# Shaping an antibody against a bacterial peptidase

We start with an antibody Fv, a pair of heavy and light variable domains, set against a bacterial peptidase or possibly one domain of it.

The target: MIVKIKHAGLRRFWETEQTKGLNPVWIEKFRRILFALDLAANPTDMDFPGFRLHALKRELAGFYAVDVSGNWRIIFRFEEGNTTDIDLIDYH

The starting design: VH: QVQLQQSGSEMARPGASVKLPCKASGDTSKRLSIHWVKQRHGHGPEWIGNIIAYRDFRNYAEKFKNKVTLTVDRSSRTVYMHLSRLTSEDSAVYYCTRMRNVDMRDYWGQGTSLTVSS VL: DILMTQTPLSLPVSLGDQASISCRSSQNLLDSNGNNYLEWYLQRPGQSPKLLIYKASNRVSGVPDRFSGSGSGTDFTLKISRVEAEDLGIYYCFQYDKLPYTFGGGTKLEIK

Folding the sequences together gives this model.
């Protein structure tokens, strides 16, 4: 279950399907990732083709990422079998 | 230029608690992310855990999760490591570090020498 | 936890010698993108650790080119082509692939 989305645009999209503040090219990718995050209970549940799931290191140790496009990632962590702290970042 | 300022030495009795500061200066980023390392005299370093202050997230090695709590005062840009129920095994030098990332080199505090004795 | 084993524990040298330090991890540190999550640190006497090599083989800016890191997966080597006095201290390998992050036990580089 998704518990908390930090990114305001993604939170709005998840709760209301409004796309304000989001890149329109990525909307279907966001939908797929968010649906997967809502069902995921552990990191391996996010290991889908094209997501390129990986653990983040050092400054973001404890977080996971999936690819959106280019350097853009959706990051998240697990807490009590739920997904939380979901954010969209430019990770370089 | 980032600097991590730690206290030089701390003394405590067994059973007490201590709060070790790590003040980040020269860092204009709001992305404060600090790791802590324990080093007993004559031994290799041990990773304790990390705090990602701007995510309100803390992570601990299993060995330390019942000993250590990490907190932050964002206004002073100071991370604190709280050690509880001290024993002589807690006597060590404790480093805070900002590990290397794509934009910055690694920065280490000078270490705090904690001595726990009766 | 990933165990990091260094050899030798002590490496006595003369200035100008070549030095070679080995690090072995209990688990593979290579990801699917070809990154090895292995670092080398030097701790000089009375100082905090300082990063020399990241991702097994990349020198940090300002580290002399006499330092070279090599290896992949579980076996890693740090070489110093011509040891100088400033190179003396304790070298640690460090894995940051999986939490908890772990250090090797250290290799003391010292004058014989």
């Amino acid at each position: 279950m998704i518990v908390k989305i930090k990114h305001a645009g993604l939170r709005r999209f998840w709760e209301t399907e409004q796309t304000k503040g989001l890149n329109p090219v990525w909307i279907e990718k966001f939908r797929r990732i968010l649906f997967a995050l809502d069902l995921a209970a552990n990191p391996t549940d996010m290991d889908f083709p094209g997501f390129r799931l990986h653990a983040l290191k050092r400054e973001l140790a404890g977080f996971y990422a999936v690819d959106v496009s280019g350097n853009w990632r959706i990051i998240f962590r697990f807490e009590e079998g739920n997904t939380t702290d979901i954010d969209l970042i430019d990770y370089h | 230029q980032v600097q991590l300022q730690q206290s030089g030495s701390e003394m405590a009795r067994p059973g007490a608690s201590v709060k070790l500061p790590c003040k980040a200066s020269g860092d204009t980023s709001k992305r404060l992310s600090i790791h802590w390392v324990k080093q007993r005299h004559g031994h290799g370093p041990e990773w304790i855990g990390n705090i990602i202050a701007y995510r309100d997230f803390r992570n601990y090695a299993e060995k330390f999760k019942n000993k250590v709590t990490l907190t932050v005062d964002r206004s002073s840009r100071t991370v604190y490591m709280h050690l509880s129920r001290l024993t002589s095994e807690d006597s060590a030098v404790y480093y805070c570090t900002r590990m290397r990332n794509v934009d910055m080199r690694d920065y280490w505090g000078q270490g705090t020498s904690l001595t726990v004795s009766s | 936890d990933i165990l990091m084993t260094q050899t030798p524990l002590s490496l006595p040298v003369s200035l100008g010698d070549q030095a070679s330090i080995s690090c072995r991890s209990s688990q593979n540190l290579l990801d699917s993108n070809g990154n090895n999550y292995l670092e080398w640190y030097l701790q000089r006497p009375g100082q905090s650790p300082k990063l020399l090599i990241y991702k097994a083989s990349n020198r940090v800016s300002g580290v002399p080119d006499r330092f070279s890191g090599s290896g992949s997966g579980t076996d890693f080597t740090l070489k110093i082509s011509r040891v100088e006095a400033e190179d003396l201290g304790i070298y640690y390998c460090f894995q940051y692939d999986k939490l908890p992050y772990t250090f090797g036990g250290g290799t003391k580089l010292e004058i014989k």

Numbering runs sequentially along each chain, without an antibody numbering scheme. Every structure and binding effect we discuss is computed, and none is measured.

The antibody sits over the target loop running from Lys57 to Phe63. Light-chain residues surround Lys57, both chains meet Arg58, and the heavy chain's CDR-H2 lies across Leu60 and Phe63, reaching toward Lys6 and Asp87. Each round alters the best design so far, which we call the template, and is compared with it.

## 1. Heavy R100E + light D97N

This pair is predicted to bind better and becomes the template. Heavy Arg100 puts a positive charge near target Arg58; glutamate removes that repulsion and keeps the backbone hydrogen bond. Light Asn97 gives up the salt bridge to target Lys57 but also keeps its backbone bond. Charge relief is a plausible explanation, though we cannot separate the two changes.

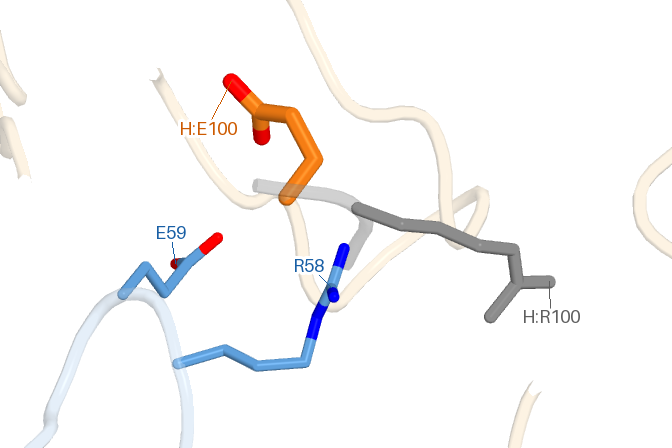
Heavy R100E beside target Arg58 and Glu59, with the old side chain gray, the new one orange and target residues blue, as in all close-ups. The close-ups each come from a single predicted structure, whose polar contacts are dashed; the text follows the consensus of the predictions, so the two can differ.

## 2. Light N97I

With isoleucine here, the design is predicted to bind worse, so asparagine stays. The backbone hydrogen bond to target Lys57 gives way to a glancing contact, and heavy Arg55 loses a salt bridge to target Asp85. A branched, nonpolar side chain may fit poorly beside the lysine.

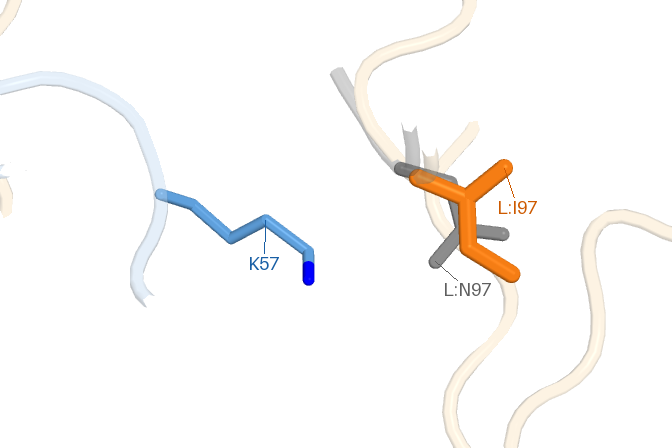
Light N97I beside target Lys57.

## 3. Heavy I52V

Valine is predicted to bind far worse, and we keep the template. Heavy Ile52 rests against target Leu60 and Phe63, whereas the variant adopts a different pose, with Val52 against target Thr16 and Glu17. Only a methylene group is gone, which suggests that the original pose depends on a close hydrophobic fit.

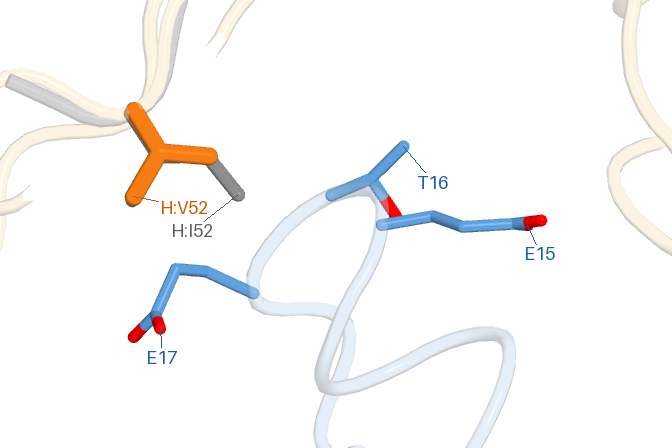
Heavy I52V near target Glu15, Thr16 and Glu17, with the old binder laid onto the new pose.

## 4. Heavy F57D

This change is predicted to bind far worse and is dropped. Heavy Phe57 covers target Gly62, Phe63 and Arg77; with aspartate, no reliable placement of the antibody emerges. We might imagine aspartate pairing with the arginine, but the broad face of the ring appears to matter more.

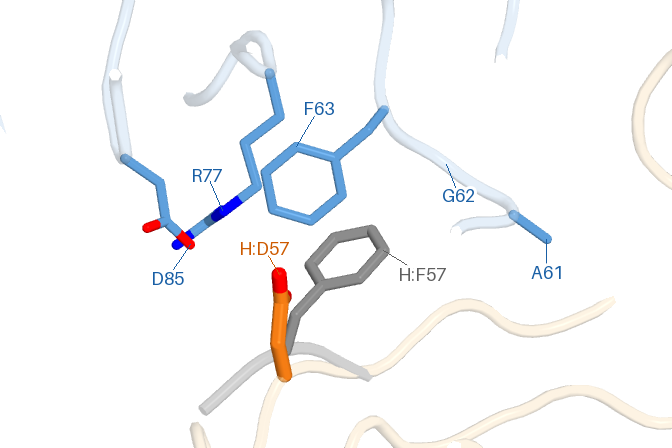
Heavy F57D near target Gly62, Phe63 and Arg77, with the variant laid onto the earlier pose.

## 5. Heavy R55Y

Tyrosine is predicted to bind far better, giving us a new template. Heavy Arg55 forms salt bridges with target Asp85 and Asp87, but sits near the like charge of Lys6. Tyr55 lies against all of these, along with Phe63 and Ile75, and hydrogen-bonds to Asp87. Heavy Arg31 and Tyr54 also gain packing, against target Leu60 and Lys6 respectively. Closer packing and less repulsion seem to outweigh the lost salt bridges.

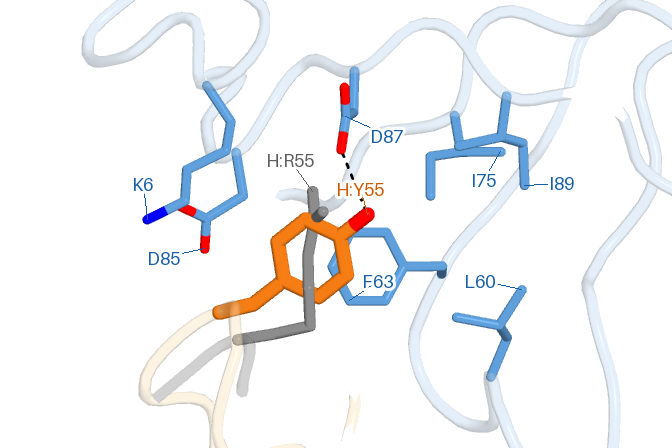
Heavy R55Y among target Lys6, Phe63, Ile75, Asp85 and Asp87.

## 6. Heavy M99R + light Y37D

Together these are predicted to bind far worse, and neither is kept. Light Asp37 adds a salt bridge to target Lys57, where tyrosine simply packs. Heavy Arg99, however, brings positive charge against target Arg58 and loses methionine's backbone bond to Glu59. Heavy Arg31, Glu100 and Asn101 also lose polar contacts with this loop. Repulsion is a likely contributor, although either change could be costly.

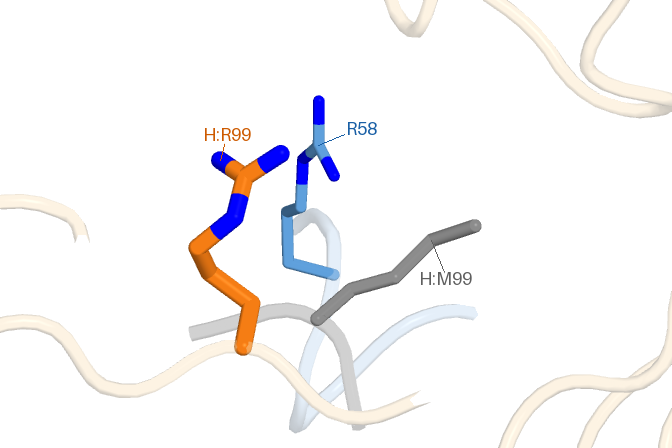
Heavy M99R beside target Arg58.

## 7. Heavy I52T + light Y37V

The combination is predicted to bind far worse, leaving the template in place. Heavy Thr52 trades packing on target Leu60 and Phe63 for a hydrogen bond to the Glu59 backbone, while light Val37 loses steady contact with Lys57. Polar contacts elsewhere reshuffle. Both side chains shrink, so lost packing at either site could be responsible.

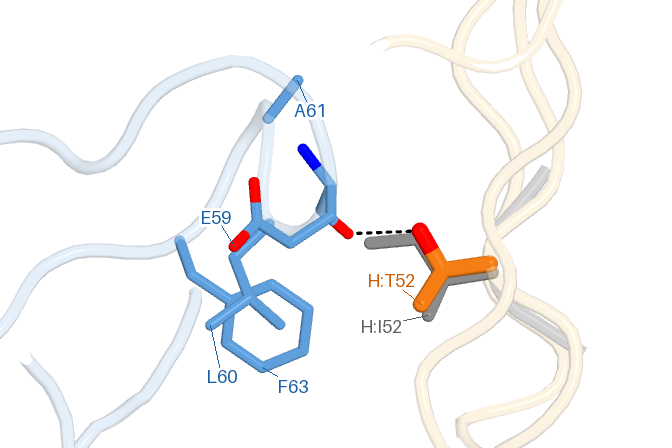
Heavy I52T beside target Glu59, Leu60 and Phe63.

## 8. Heavy R31F

The phenylalanine variant is predicted to bind better, and we carry it forward. Heavy Arg31's salt bridge to target Glu59 is replaced by a ring lying against both Glu59 and Leu60. Heavy Ser29 picks up a hydrogen bond to Glu59, as heavy Asn101 loses one. The ring probably covers this surface better, while serine helps satisfy the glutamate.

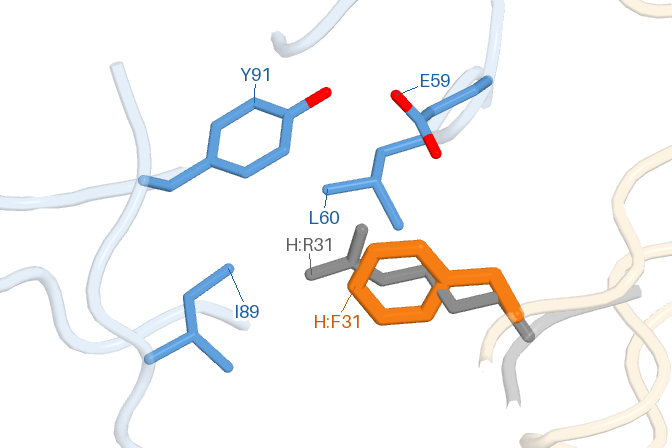
Heavy R31F beside target Glu59 and Leu60.

## 9. Heavy Y54P

Proline is predicted to bind worse, so tyrosine remains. Heavy Tyr54 packs against target Lys6 and bonds to it through the backbone; proline hardly reaches it. Heavy Phe31 gains contact with target Ile89, but heavy Asn101 loses its packing on Tyr91. Losing the ring and constraining the backbone may both loosen the hold on Lys6.

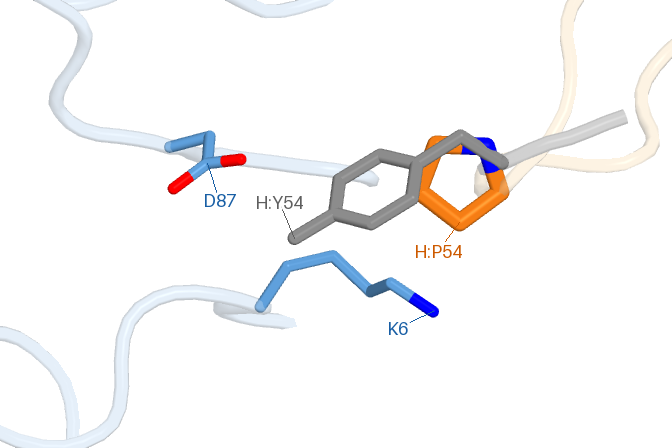
Heavy Y54P near target Lys6 and Asp87.

## 10. Heavy F31L + heavy Y55S

This variant is predicted to bind far worse and is set aside. Heavy Leu31 still touches target Glu59 and Leu60, though heavy Ser29 loses its bond to Glu59. Heavy Ser55 retains only Phe63 and Asp85, giving up Lys6, Ile75 and the hydrogen bond to Asp87. That makes serine the likelier cause, but leucine may contribute.

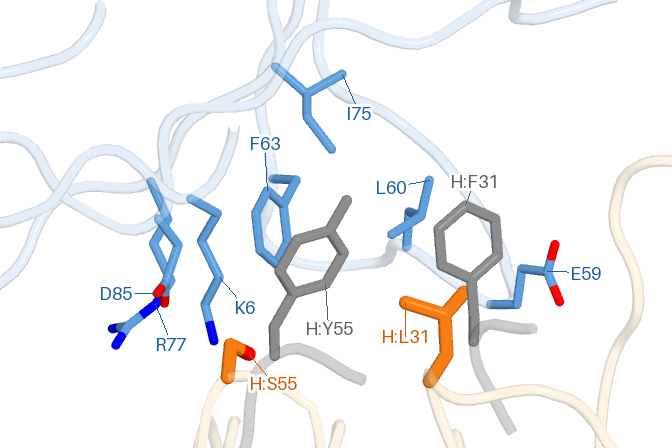
Heavy Y55S and F31L near target Lys6, Glu59, Leu60, Phe63, Ile75 and Asp85.

## 11. Heavy Y55F + light N97K

These changes are predicted to bind worse, and the template stands. Heavy Phe55 preserves tyrosine's packing but has no hydroxyl for target Asp87. Light Lys97 keeps the backbone bond to target Lys57 and loses the further hydrogen bond that asparagine makes in this template. Either polar loss could account for the result.

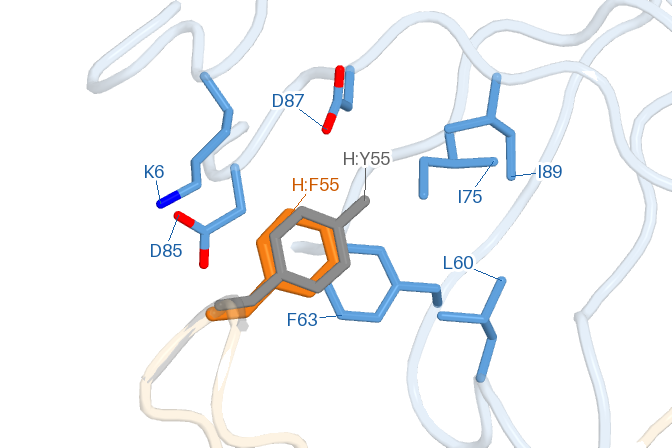
Heavy Y55F among target Lys6, Phe63, Ile75, Asp85 and Asp87.

## 12. Light Y96F

Here the design is predicted to bind about the same, and we retain tyrosine. Both rings lie against target Lys57 and Arg58, presumably using their long hydrocarbon stems. This hydroxyl appears dispensable.

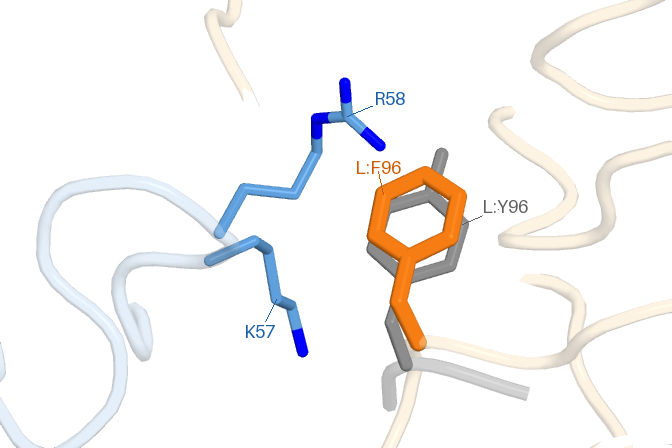
Light Y96F beside target Lys57 and Arg58.

## 13. Heavy E100D

Aspartate is predicted to bind about as well as glutamate, which stays. The backbone bond to target Arg58 survives, although the shorter acid sits near the negative Glu59 and heavy Asn101 stops packing on target Tyr91. A contact made through the backbone may explain why length matters little.

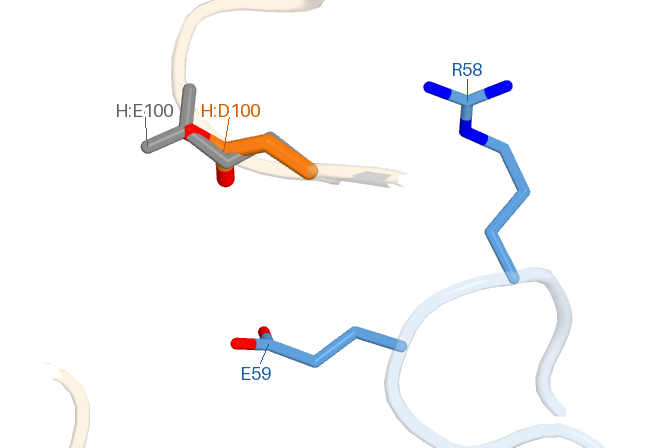
Heavy E100D beside target Arg58 and Glu59.

## 14. Heavy Y55W

Tryptophan is predicted to bind far worse and is not adopted. Like tyrosine, it hydrogen-bonds to target Asp87 and touches Lys6, Phe63 and Ile75; it exchanges Asp85 for Leu60. These contacts do not explain so large a drop. The bigger ring may simply fit awkwardly.

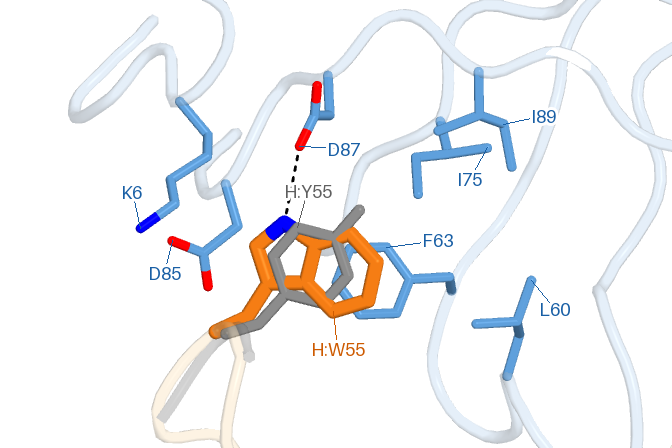
Heavy Y55W among target Lys6, Leu60, Phe63, Ile75, Asp85 and Asp87.

## 15. Light Y101F

Without this hydroxyl, the antibody is predicted to bind worse, so we keep tyrosine. The ring still meets target Ala61, but the hydrogen bond to the Arg58 backbone disappears. Heavy His35, heavy Tyr54 and light Leu99 also lose contacts, while light Tyr96 gains a backbone bond to target Lys57. The hydroxyl seems to help position the target loop.

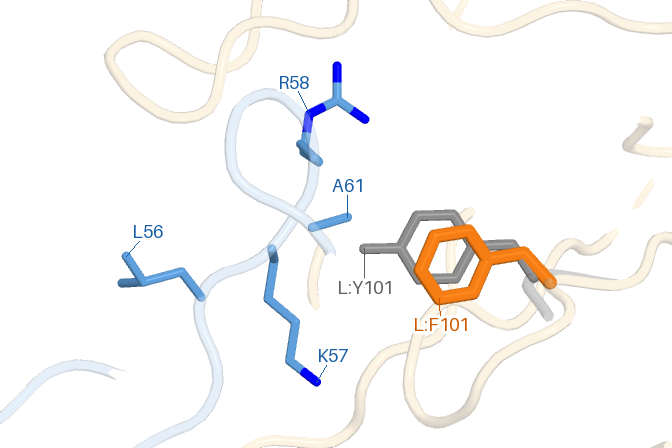
Light Y101F beside target Arg58 and Ala61.

## 16. Heavy N101G

Glycine is predicted to bind much as the template does, and asparagine is retained. Heavy Asn101 hydrogen-bonds to target Tyr91 and the Lys57 backbone, and packs on Tyr91; glycine only brushes Glu59. The contacts would suggest a loss, so perhaps those bonds barely repay the cost of displacing water.

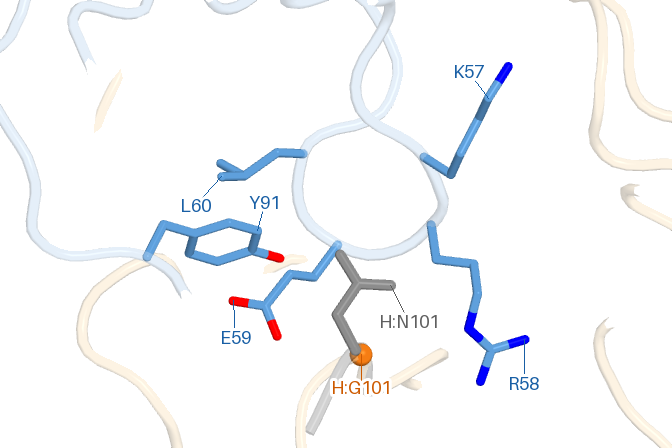
Heavy N101G near target Lys57, Glu59 and Tyr91.

## 17. Heavy F31Y

Tyrosine is predicted to bind about equally well, so phenylalanine stays. Either ring lies on target Glu59 and Leu60, and the added hydroxyl finds no evident partner.

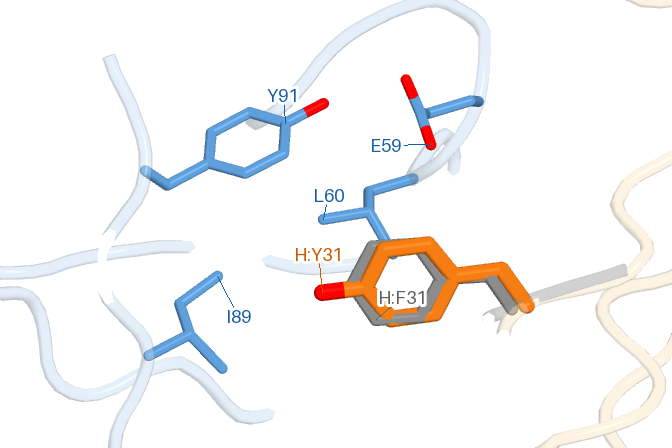
Heavy F31Y beside target Glu59 and Leu60.

## What this target wants

The best design is the template from round 8, carrying heavy R31F + R55Y + R100E and light D97N. It is predicted to bind far better than the start, with a confidently modelled interface.

The final design: VH: QVQLQQSGSEMARPGASVKLPCKASGDTSKFLSIHWVKQRHGHGPEWIGNIIAYYDFRNYAEKFKNKVTLTVDRSSRTVYMHLSRLTSEDSAVYYCTRMENVDMRDYWGQGTSLTVSS VL: DILMTQTPLSLPVSLGDQASISCRSSQNLLDSNGNNYLEWYLQRPGQSPKLLIYKASNRVSGVPDRFSGSGSGTDFTLKISRVEAEDLGIYYCFQYNKLPYTFGGGTKLEIK

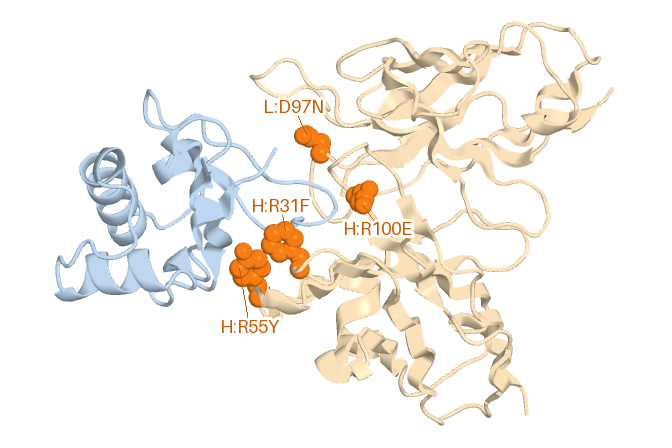
The whole final complex, with the target pale blue, the binder pale orange and side chains that differ from the start as orange spheres.

The predictions favor close packing around target Leu60 and Phe63: isoleucine at heavy 52, phenylalanine at heavy 57, and phenylalanine or tyrosine at heavy 31. At heavy 55 they favor tyrosine, which combines packing with a hydrogen bond to Asp87. Its neighbor, heavy Tyr54, holds target Lys6.

Around target Lys57 and Arg58, they favor rings, hydrogen bonds and nearby acids. Heavy 100 accepts either acid, while light Glu39 and heavy Asp106 form salt bridges with Arg58. Light 97 suits asparagine, light 96 takes phenylalanine or tyrosine, and light 101 prefers tyrosine with its hydroxyl. Heavy Met99 and light Tyr37 are worth keeping, though each is replaced only alongside another change. Heavy 101 tolerates losing its side chain.

The predictions argue against shrinking heavy 52 or 57, proline at heavy 54, tryptophan at heavy 55 and isoleucine at light 97, and they suggest keeping positive charge away from target Lys6 and Arg58. On this surface, a well-fitted aromatic ring can be worth more in modelled binding than a salt bridge.